# Side-chain replacements in an antibody Fv against pilotin OutS

Target, pilotin OutS from Dickeya dadantii: CQTPAPVKNTASRSAASVPANEQISQLASLVAASKYLRVQCERSDLPDDGTILKTAVNVAVQKGWDTGRYQSLPQLSENLYQGLLKDGTPKATQCSSFNRTMTPFLDAMRTVR

Starting Fv, numbered sequentially along each chain: VH: QVQLQESGPGLVKPSETLSLTCTVSGFSDFLYEFHWVRQAPGKGLEWLGVIDDEGDTKYNTPFTSRLTISVDTSKNQFSLKLSSVTAADTAVYYCARKGILKDPHWGQGTLVTVSS VL: EIVLTQSPDFQSVTPKEKVTITCRASQSVDDDLHWYQQKPDQSPKLLIKHVKVLLSGIPSRFSGSGSGTDFTLTINSLEAEDAATYYCQQDEDNVWTFGQGTKLEIK

In silico complex, binder last:
């Protein structure tokens, strides 16, 4: 009888696992857009950078990603934020776009303790 | 960097279903839109539809009865099925991905010919 | 619902001349209007986003203007490599609409 759960290790993750550097890039984009909303769009109802980063990490945990590799996440997030400031897209346009598209992440942010 | 590659049969018979897949390197479950666009020979770009990260779809009106767009996150793929094809559906089919901070990235396109 | 109408459909132009292509939307698209260039046998390439923002690597001879329903793509001092088909595109509410295209040839 072969019932030991060694099979779970061979089927532990879906075949569509996202590489760690891409995970970090996508999460950093969420953090950067959230910071832009708070600072540039004056969304003072949004929490500080630490809470925004924690929300991104929680999203990664919910997706089953290994967050132990996320040491570069804060710096990449800041780099992307600075890039948004230099992008050339008018502030009003960018704020409207992010207010429309970021709602699911912003809602997740409100549940972080 | 994200790469998109369309694949499927190059030839489809009239009245059958055209099926295409778009394989995405670095597929993401969050805050994405995947679009299908086609271009008949010598003609302009025609948007077909979109699927977002919540699984919600929107289709261009002429295609609502024939078009299905879906995603398979386990295979890093999103797909197009177009039923009841005719010669008018002969075109190059493109997939494109748009992310929150990223401008749309387009695949190379794949020609599908509808012919007996 | 939203229709984008470009003018002209086709234009043959001498190098170094100024080219103007217009795009009219059937209803306001605010500044969610973008311009693509497509050369034969290639995927469309985004040139300008949000009416007037040039993407990285796009020559400064390209510019965009307009608002609401009326938009213009301008090419100052046309170069031979600018021969292509140009499309305006809107993307409100994740729905894309393309104009019918303007084919630009160099004499």
């Amino acid at each position: 009888c072969q019932t030991p759960a060694p099979v779970k290790n061979t089927a532990s993750r879906s075949a569509a696992s996202v590489p760690a550097n891409e995970q970090i890039s996508q999460l950093a984009s969420l953090v950067a857009a959230s910071k832009y909303l708070r600072v540039q769009c004056e969304r003072s109802d949004l929490p500080d950078d630490g809470t925004i980063l924690k929300t991104a990490v929680n999203v990664a945990v919910q997706k089953g990603w290994d967050t132990g590799r996320y040491q570069s996440l804060p710096q990449l997030s800041e780099n992307l934020y600075q890039g948004l400031l230099k992008d050339g897209t008018p502030k009003a346009t960018q704020c409207s776009s992010f207010n429309r598209t970021m709602t699911p992440f912003l809602d997740a942010m409100r549940t972080v303790r | 960097q994200v790469q998109l590659q369309e694949s499927g049969p190059g030839l489809v018979k009239p009245s059958e279903t055209l099926s295409l897949t778009c394989t995405v390197s670095g597929f993401s479950d969050f805050l994405y839109e995947f679009h299908w666009v086609r271009q008949a020979p010598g003609k302009g770009l025609e948007w077909l539809g979109v699927i977002d990260d919540e699984g919600d779809t929107k289709y261009n009106t002429p295609f609502t009865s024939r078009l299905t767009i879906s995603v398979d996150t386990s295979k890093n793929q999103f797909s197009l099925k177009l039923s009841s094809v005719t010669a008018a559906d002969t075109a190059v089919y493109y997939c494109a991905r748009k992310g929150i901070l990223k401008d749309p990235h387009w695949g190379q396109g794949t020609l599908v010919t509808v012919s007996s | 619902e939203i229709v984008l109408t470009q003018s002209p459909d086709f234009q043959s132009v001498t190098p170094k001349e100024k080219v103007t292509i217009t795009c009219r939307a059937s209803q306001s698209v605010d500044d969610d209007l973008h311009w693509y260039q497509q050369k034969p046998d290639q995927s469309p390439k985004l040139l300008i986003k949000h009416v007037k923002v040039l993407l990285s690597g796009i020559p400064s001879r390209f510019s965009g203007s307009g608002s609401g329903t009326d938009f213009t793509l301008t090419i100052n001092s046309l170069e031979a490599e600018d021969a292509a088909t140009y499309y305006c595109q809107q993307d409100e509410d994740n729905v894309w609409t393309f104009g019918q295209g303007t084919k630009l040839e160099i004499k």

All structures and binding effects described here were predicted from computer models rather than measured.

## Round 1

The replacements were heavy-chain p.Gly99Leu/p.Ile100Leu in CDR-H3 and light-chain p.Asp31His in CDR-L1. Gly99 had no lasting contact, Ile100 lay against target Ser29, Phe98, Thr101 and Met102, and Asp31 hydrogen-bonded to target Thr93.

Predicted binding improved, and the variant became the parent sequence. In a shifted pose, Leu100 exchanged target Thr101 for Leu30 and Ala33, His31 touched Thr93 without the hydrogen bond, and Leu99 remained unengaged. Leucine plausibly suited this largely nonpolar helical surface, but the gain could not be assigned to one replacement.

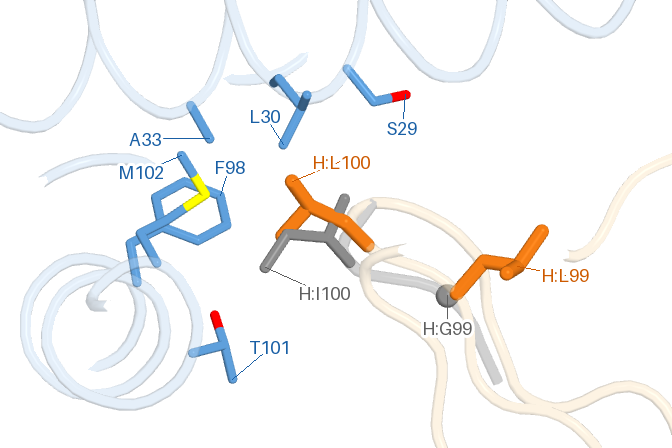
Heavy-chain p.Gly99Leu/p.Ile100Leu, with old side chains gray, new ones orange, and target residues including Leu30, Phe98 and Met102 blue. Each close-up shows one of several predicted models, with close polar atoms joined by dashes; the description keeps to bonds found in a majority of the models.

## Round 2

Heavy-chain p.Asp56Lys/p.Lys102Gln accompanied light-chain p.His31Tyr. Asp56 in CDR-H2 had no regular partner, Lys102 in CDR-H3 grazed target Ser25, and His31 rested on target Thr93.

According to the prediction, this variant bound far worse than the parent sequence, which was retained. It could not be placed reliably on OutS, leaving no contacts to explain the loss.

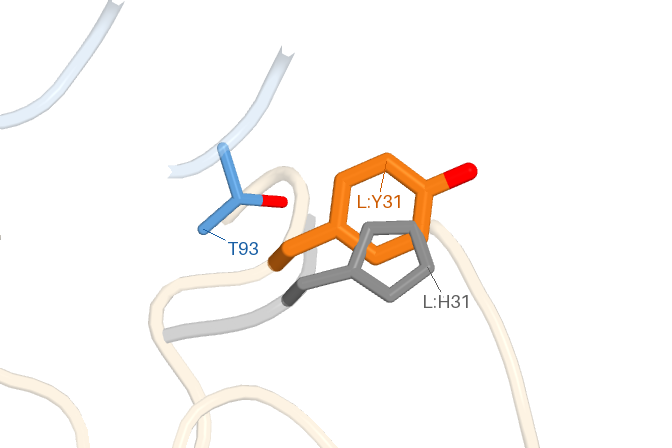
Light-chain p.His31Tyr with target Thr93.

## Round 3

Heavy-chain p.Leu101Tyr was combined with light-chain p.His50Tyr/p.Asn94Glu. Leu101 in CDR-H3 nestled among target Ser29, Leu80, Leu84 and Phe98. His50 in CDR-L2 met target Thr89 and Thr93, while Asn94 in CDR-L3 lacked a stable contact.

The variant was expected to bind less avidly and was dropped. Tyr101 hydrogen-bonded to target Ser29 but lost Leu80 and Leu84, Tyr50 added target Pro90, and Glu94 found no partner. A bulkier, more polar ring may have fitted the leucine-lined patch poorly.

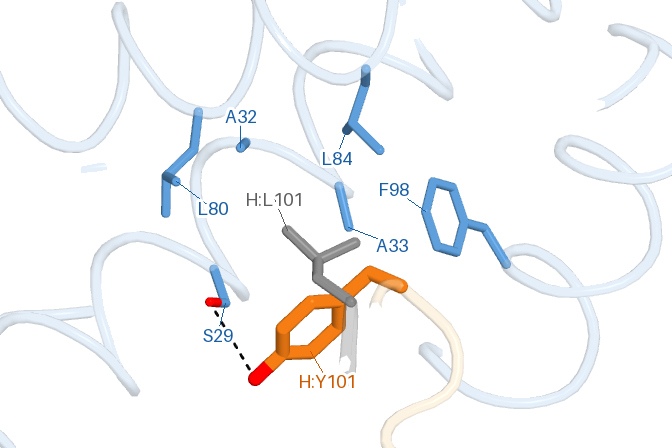
Heavy-chain p.Leu101Tyr with target Ser29, Leu80, Leu84 and Phe98.

## Round 4

This round paired heavy-chain p.Leu31Ile/p.Glu54Lys with light-chain p.His31Tyr. Leu31 in CDR-H1 contacted target Leu30, Glu54 in CDR-H2 brushed target Pro104, and His31 touched target Thr93.

The models indicated essentially no change in binding, so the parent sequence stood. The pose moved: Ile31 added target Thr101 and Met102, Lys54 lay against Pro104, and Tyr31 switched to Pro90. Losses elsewhere, including heavy-chain Phe30's contacts with target Gln26 and Leu27, may have offset these gains.

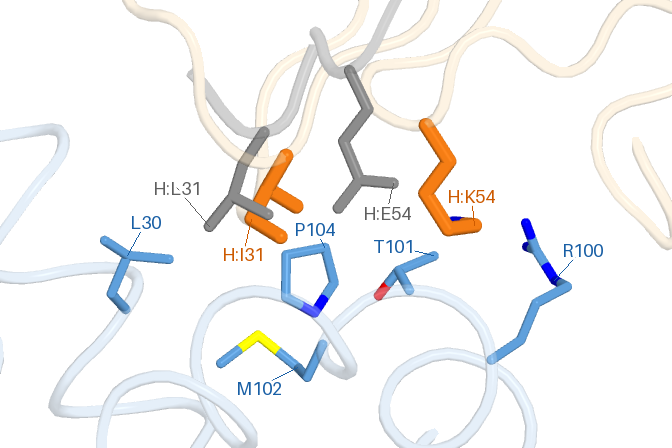
Heavy-chain p.Leu31Ile/p.Glu54Lys with target Leu30, Thr101, Met102 and Pro104.

## Round 5

Heavy-chain p.Glu54Arg joined light-chain p.His31Tyr/p.Glu92Leu/p.Val95Pro. Glu54 skimmed target Pro104 and His31 met target Thr93, whereas Glu92 and Val95 in CDR-L3 made no persistent contact.

Adding these replacements was predicted to weaken binding, and they were discarded. Arg54 leaned on target Pro104, Tyr31 moved to Pro90, and the CDR-L3 pair stayed unengaged. Heavy-chain Phe30 lost target Gln26, Leu27 and Trp65, perhaps costing more than new salt bridges elsewhere repaid.

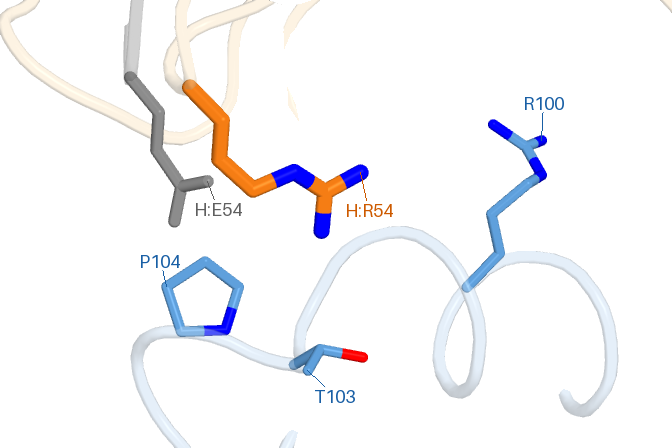
Heavy-chain p.Glu54Arg with target Arg100, Thr103 and Pro104.

## Round 6

Heavy-chain p.Asp53Tyr/p.Lys102Gln/p.Asp103Pro, spanning CDR-H2 and CDR-H3, came with light-chain p.Val95Thr. Apart from Lys102 grazing target Ser25, the outgoing residues had no consistent contacts.

Engineered into the parent sequence, the set tightened modelled binding and was carried forward. Tyr53 hydrogen-bonded to the backbone of target Thr101 and lay against Pro104, while the other new residues stayed unengaged. The pose shifted, and heavy-chain Leu101 lost target Leu80. Tyrosine was a plausible contributor, since its ring can cover proline while its hydroxyl reaches a backbone group, but it was not tested alone.

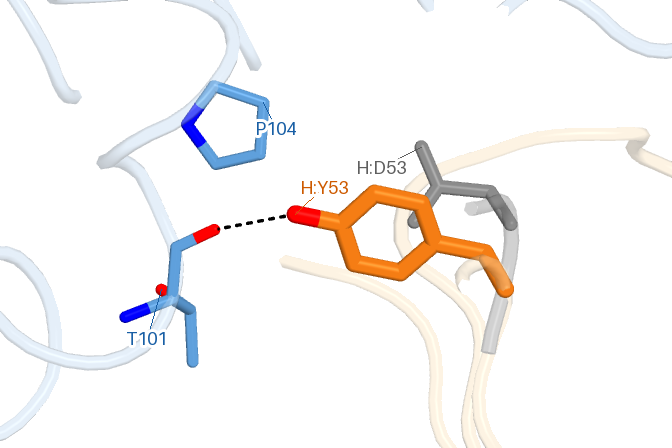
Heavy-chain p.Asp53Tyr with target Thr101 and Pro104.

## Round 7

The replacements were heavy-chain p.Asp56Lys and light-chain p.Glu92Leu/p.Asn94Asp. Asp56 and Glu92 lacked regular partners, and Asn94 just reached target Arg100.

Computed binding was about equivalent, and the parent sequence was kept. In an altered pose, light-chain Asp94 and Asp32 formed salt bridges with target Arg100, Leu92 brushed it, and heavy-chain Lys56 stayed free. The cost of desolvating charges, or light-chain His31's loss of target Pro90 and Thr93, may have cancelled any benefit.

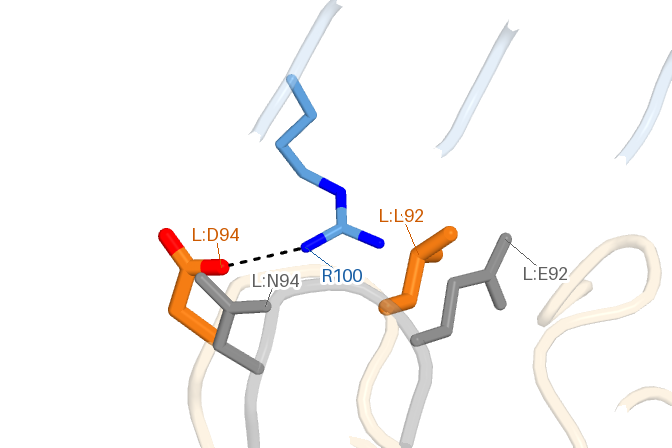
Light-chain p.Glu92Leu/p.Asn94Asp with target Arg100.

## Round 8

Light-chain p.Lys49Tyr/p.His50Ala/p.Val53Asn altered CDR-L2 and the adjoining framework. Lys49 formed a salt bridge with target Asp87, His50 covered target Thr89 and Thr93, and Val53 sat against target Gly88.

The prediction put binding far below that of the parent sequence, and the set was rejected. No dependable pose emerged. Removing a charge pair together with neighbouring packing probably undermined the hold on this stretch of OutS, though the individual costs were unresolved.

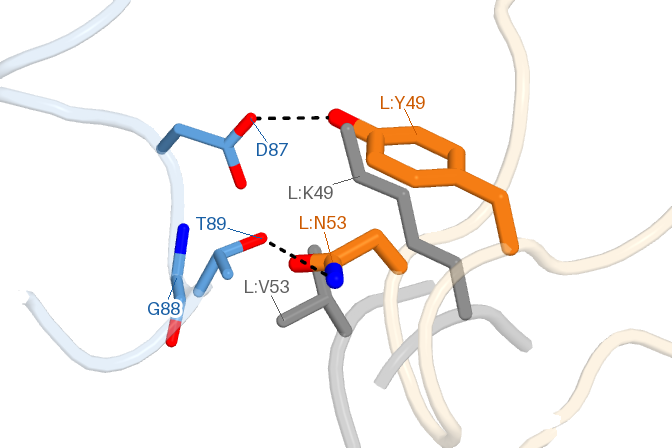
Light-chain p.Lys49Tyr/p.Val53Asn with target Asp87, Gly88 and Thr89.

## Round 9

Heavy-chain p.Tyr32Gln/p.Tyr53Asp/p.Glu54Gly accompanied light-chain p.Asn94Asp. Tyr32 in CDR-H1 had no lasting contact. Tyr53 and Glu54 lay against target Pro104, Tyr53 also bonded to the Thr101 backbone, and Asn94 grazed target Arg100.

The variant was predicted, with some doubt, to bind less avidly and was not adopted. Asp94 paired with target Arg100, but Gln32, Asp53 and Gly54 held no partners, and heavy-chain Leu101 lost target Leu84. This tentatively suggested that covering Pro104 mattered more than adding a salt bridge.

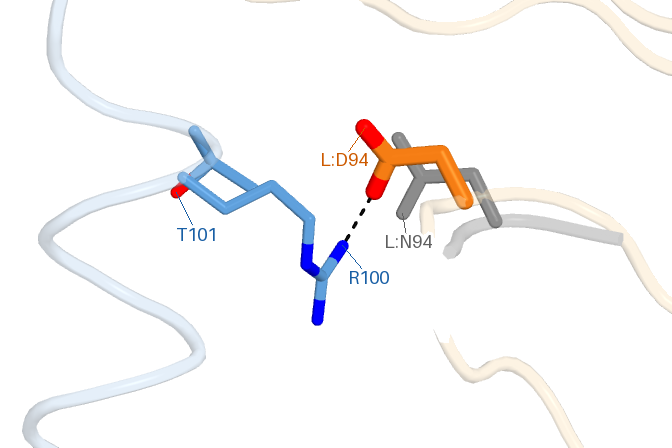
Light-chain p.Asn94Asp with target Arg100 and Thr101.

## Round 10

Heavy-chain p.Tyr32Arg/p.Leu100Ile was combined with light-chain p.His31Asp. Tyr32 was unengaged, Leu100 contacted target Ser29, Leu30, Phe98 and Met102, and His31 met target Pro90 and Thr93.

The computed result was no appreciable change, leaving the parent sequence in place. Ile100 kept only Phe98 and Met102, Asp31 recovered the Thr93 hydrogen bond, and Arg32 found no partner. Both restored starting residues thus seemed acceptable here, cautioning against crediting round 1 to Leu100 or His31 alone.

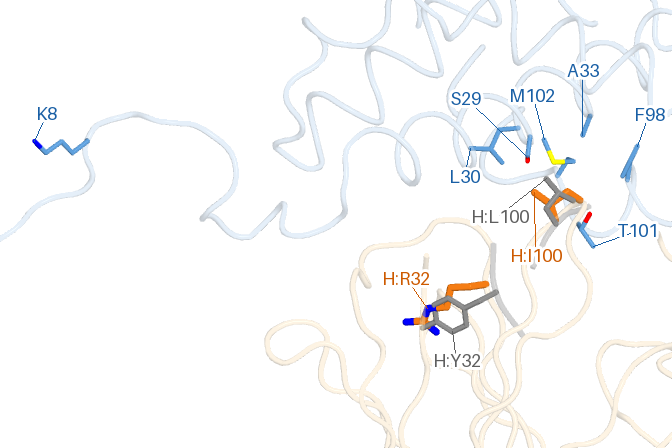
Heavy-chain p.Tyr32Arg/p.Leu100Ile with target Lys8, Leu30, Phe98 and Met102.

## Round 11

The same positions received heavy-chain p.Tyr32Gln/p.Leu100Trp and light-chain p.His31Ile. As before, Tyr32 was free, Leu100 occupied the target patch around Leu30 and Phe98, and His31 touched target Pro90 and Thr93.

Adding this set was expected to make binding much weaker, so it was abandoned. The models gave no trustworthy arrangement. Tryptophan may have been too large for a site that accommodated leucine and isoleucine.

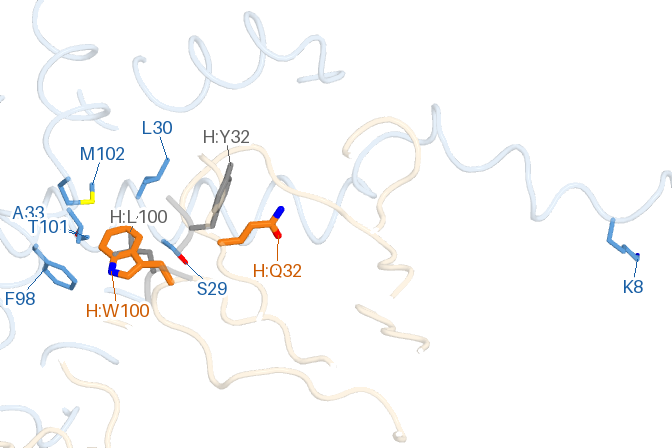
Heavy-chain p.Tyr32Gln/p.Leu100Trp with target Lys8, Leu30, Phe98 and Met102.

## Round 12

Heavy-chain p.Ser28Lys/p.Leu100Phe joined light-chain p.Val53Gln. Ser28 in CDR-H1 skimmed target Gln26, Leu100 sat among target Ser29, Leu30, Phe98 and Met102, and Val53 met target Gly88.

Built into the parent sequence, these replacements greatly loosened predicted binding and were not kept. No reliable complex was obtained. Another loss with an aromatic residue at heavy-chain position 100 supported a size or shape limit, although the accompanying replacements could also have been responsible.

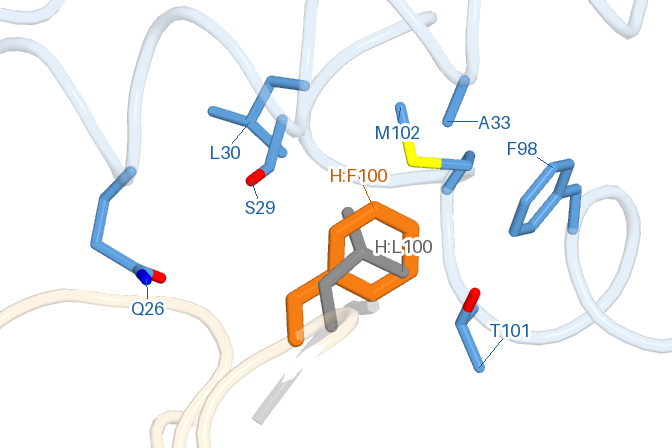
Heavy-chain p.Leu100Phe with target Ser29, Leu30, Phe98 and Met102.

## Round 13

Heavy-chain p.Phe34Asp in CDR-H1 came with light-chain p.Asp32Asn/p.Glu92Leu. Phe34 and Glu92 had no stable target contacts, and Asp32 in CDR-L1 brushed target Thr93.

Predicted binding was better, and this variant became the parent sequence. Asp34 remained unengaged, Asn32 still brushed Thr93, and Leu92 just reached target Arg100, which gained a salt bridge with heavy-chain Glu33. These sparse contacts did not clearly explain the improvement, which may have been indirect.

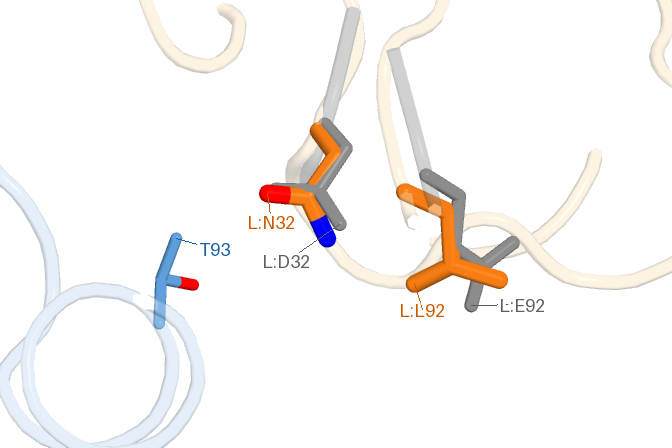
Light-chain p.Asp32Asn/p.Glu92Leu with target Thr93.

## Round 14

Heavy-chain p.Gly55Glu/p.Asp56Lys in CDR-H2 accompanied light-chain p.His31Tyr. Gly55 grazed target Lys8, Asp56 was free, and His31 rested on target Thr93.

According to the prediction, the variant bound about as well as the parent sequence, which was retained. Glu55 and Lys56 found no partners, while Tyr31 covered target Pro90 and Thr93. The shifted pose separated heavy-chain Leu101 from target Leu84 and light-chain His50 from Thr93, possibly balancing gains elsewhere.

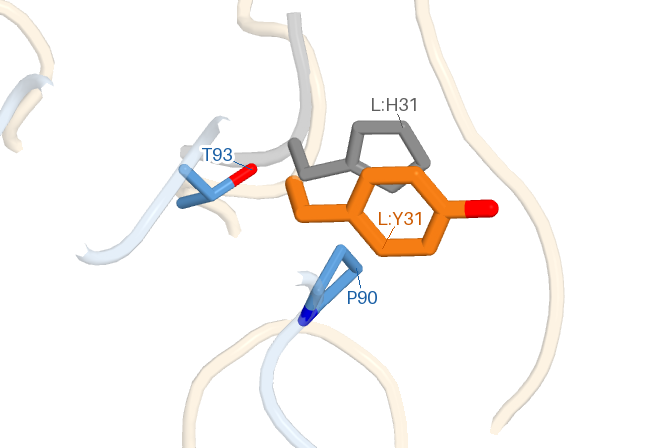
Light-chain p.His31Tyr with target Pro90 and Thr93.

## What the predictions favored

The best design combined rounds 1, 6 and 13: VH: QVQLQESGPGLVKPSETLSLTCTVSGFSDFLYEDHWVRQAPGKGLEWLGVIDYEGDTKYNTPFTSRLTISVDTSKNQFSLKLSSVTAADTAVYYCARKLLLQPPHWGQGTLVTVSS VL: EIVLTQSPDFQSVTPKEKVTITCRASQSVDHNLHWYQQKPDQSPKLLIKHVKVLLSGIPSRFSGSGSGTDFTLTINSLEAEDAATYYCQQDLDNTWTFGQGTKLEIK

It was predicted to bind far better than the starting Fv, with moderate confidence in its modelled interface.

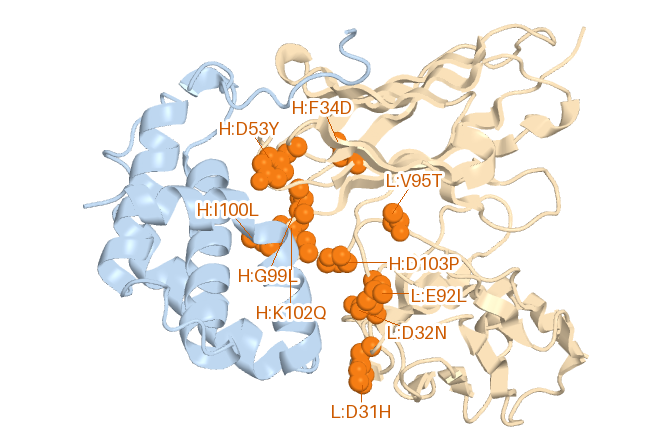
The final complex, with OutS pale blue, the Fv pale orange, and side chains that differ from the start as orange spheres.

The predictions favored medium-sized aliphatic side chains in CDR-H3: leucine or isoleucine at heavy-chain position 100 against target Phe98 and Met102, and leucine at 101 against target Leu84 and Phe98. Heavy-chain Phe30 and Leu31 extended this nonpolar surface over target Leu30, and heavy-chain Tyr53 covered target Pro104. Polar support came from heavy-chain Ser28 and Glu33, paired with target Gln26 and Arg100 respectively.

On the light chain, the models favored keeping positively charged Lys49 opposite target Asp87, with His50 and Val53 against the adjacent target loop. Light-chain position 31 was more permissive, accommodating histidine, aspartate and, in some combinations, tyrosine.

With the caveat that every replacement was tested alongside others, the predictions disfavored aromatic residues at heavy-chain positions 100 and 101, stripping the contacts around CDR-L2, and trading established packing for extra salt bridges.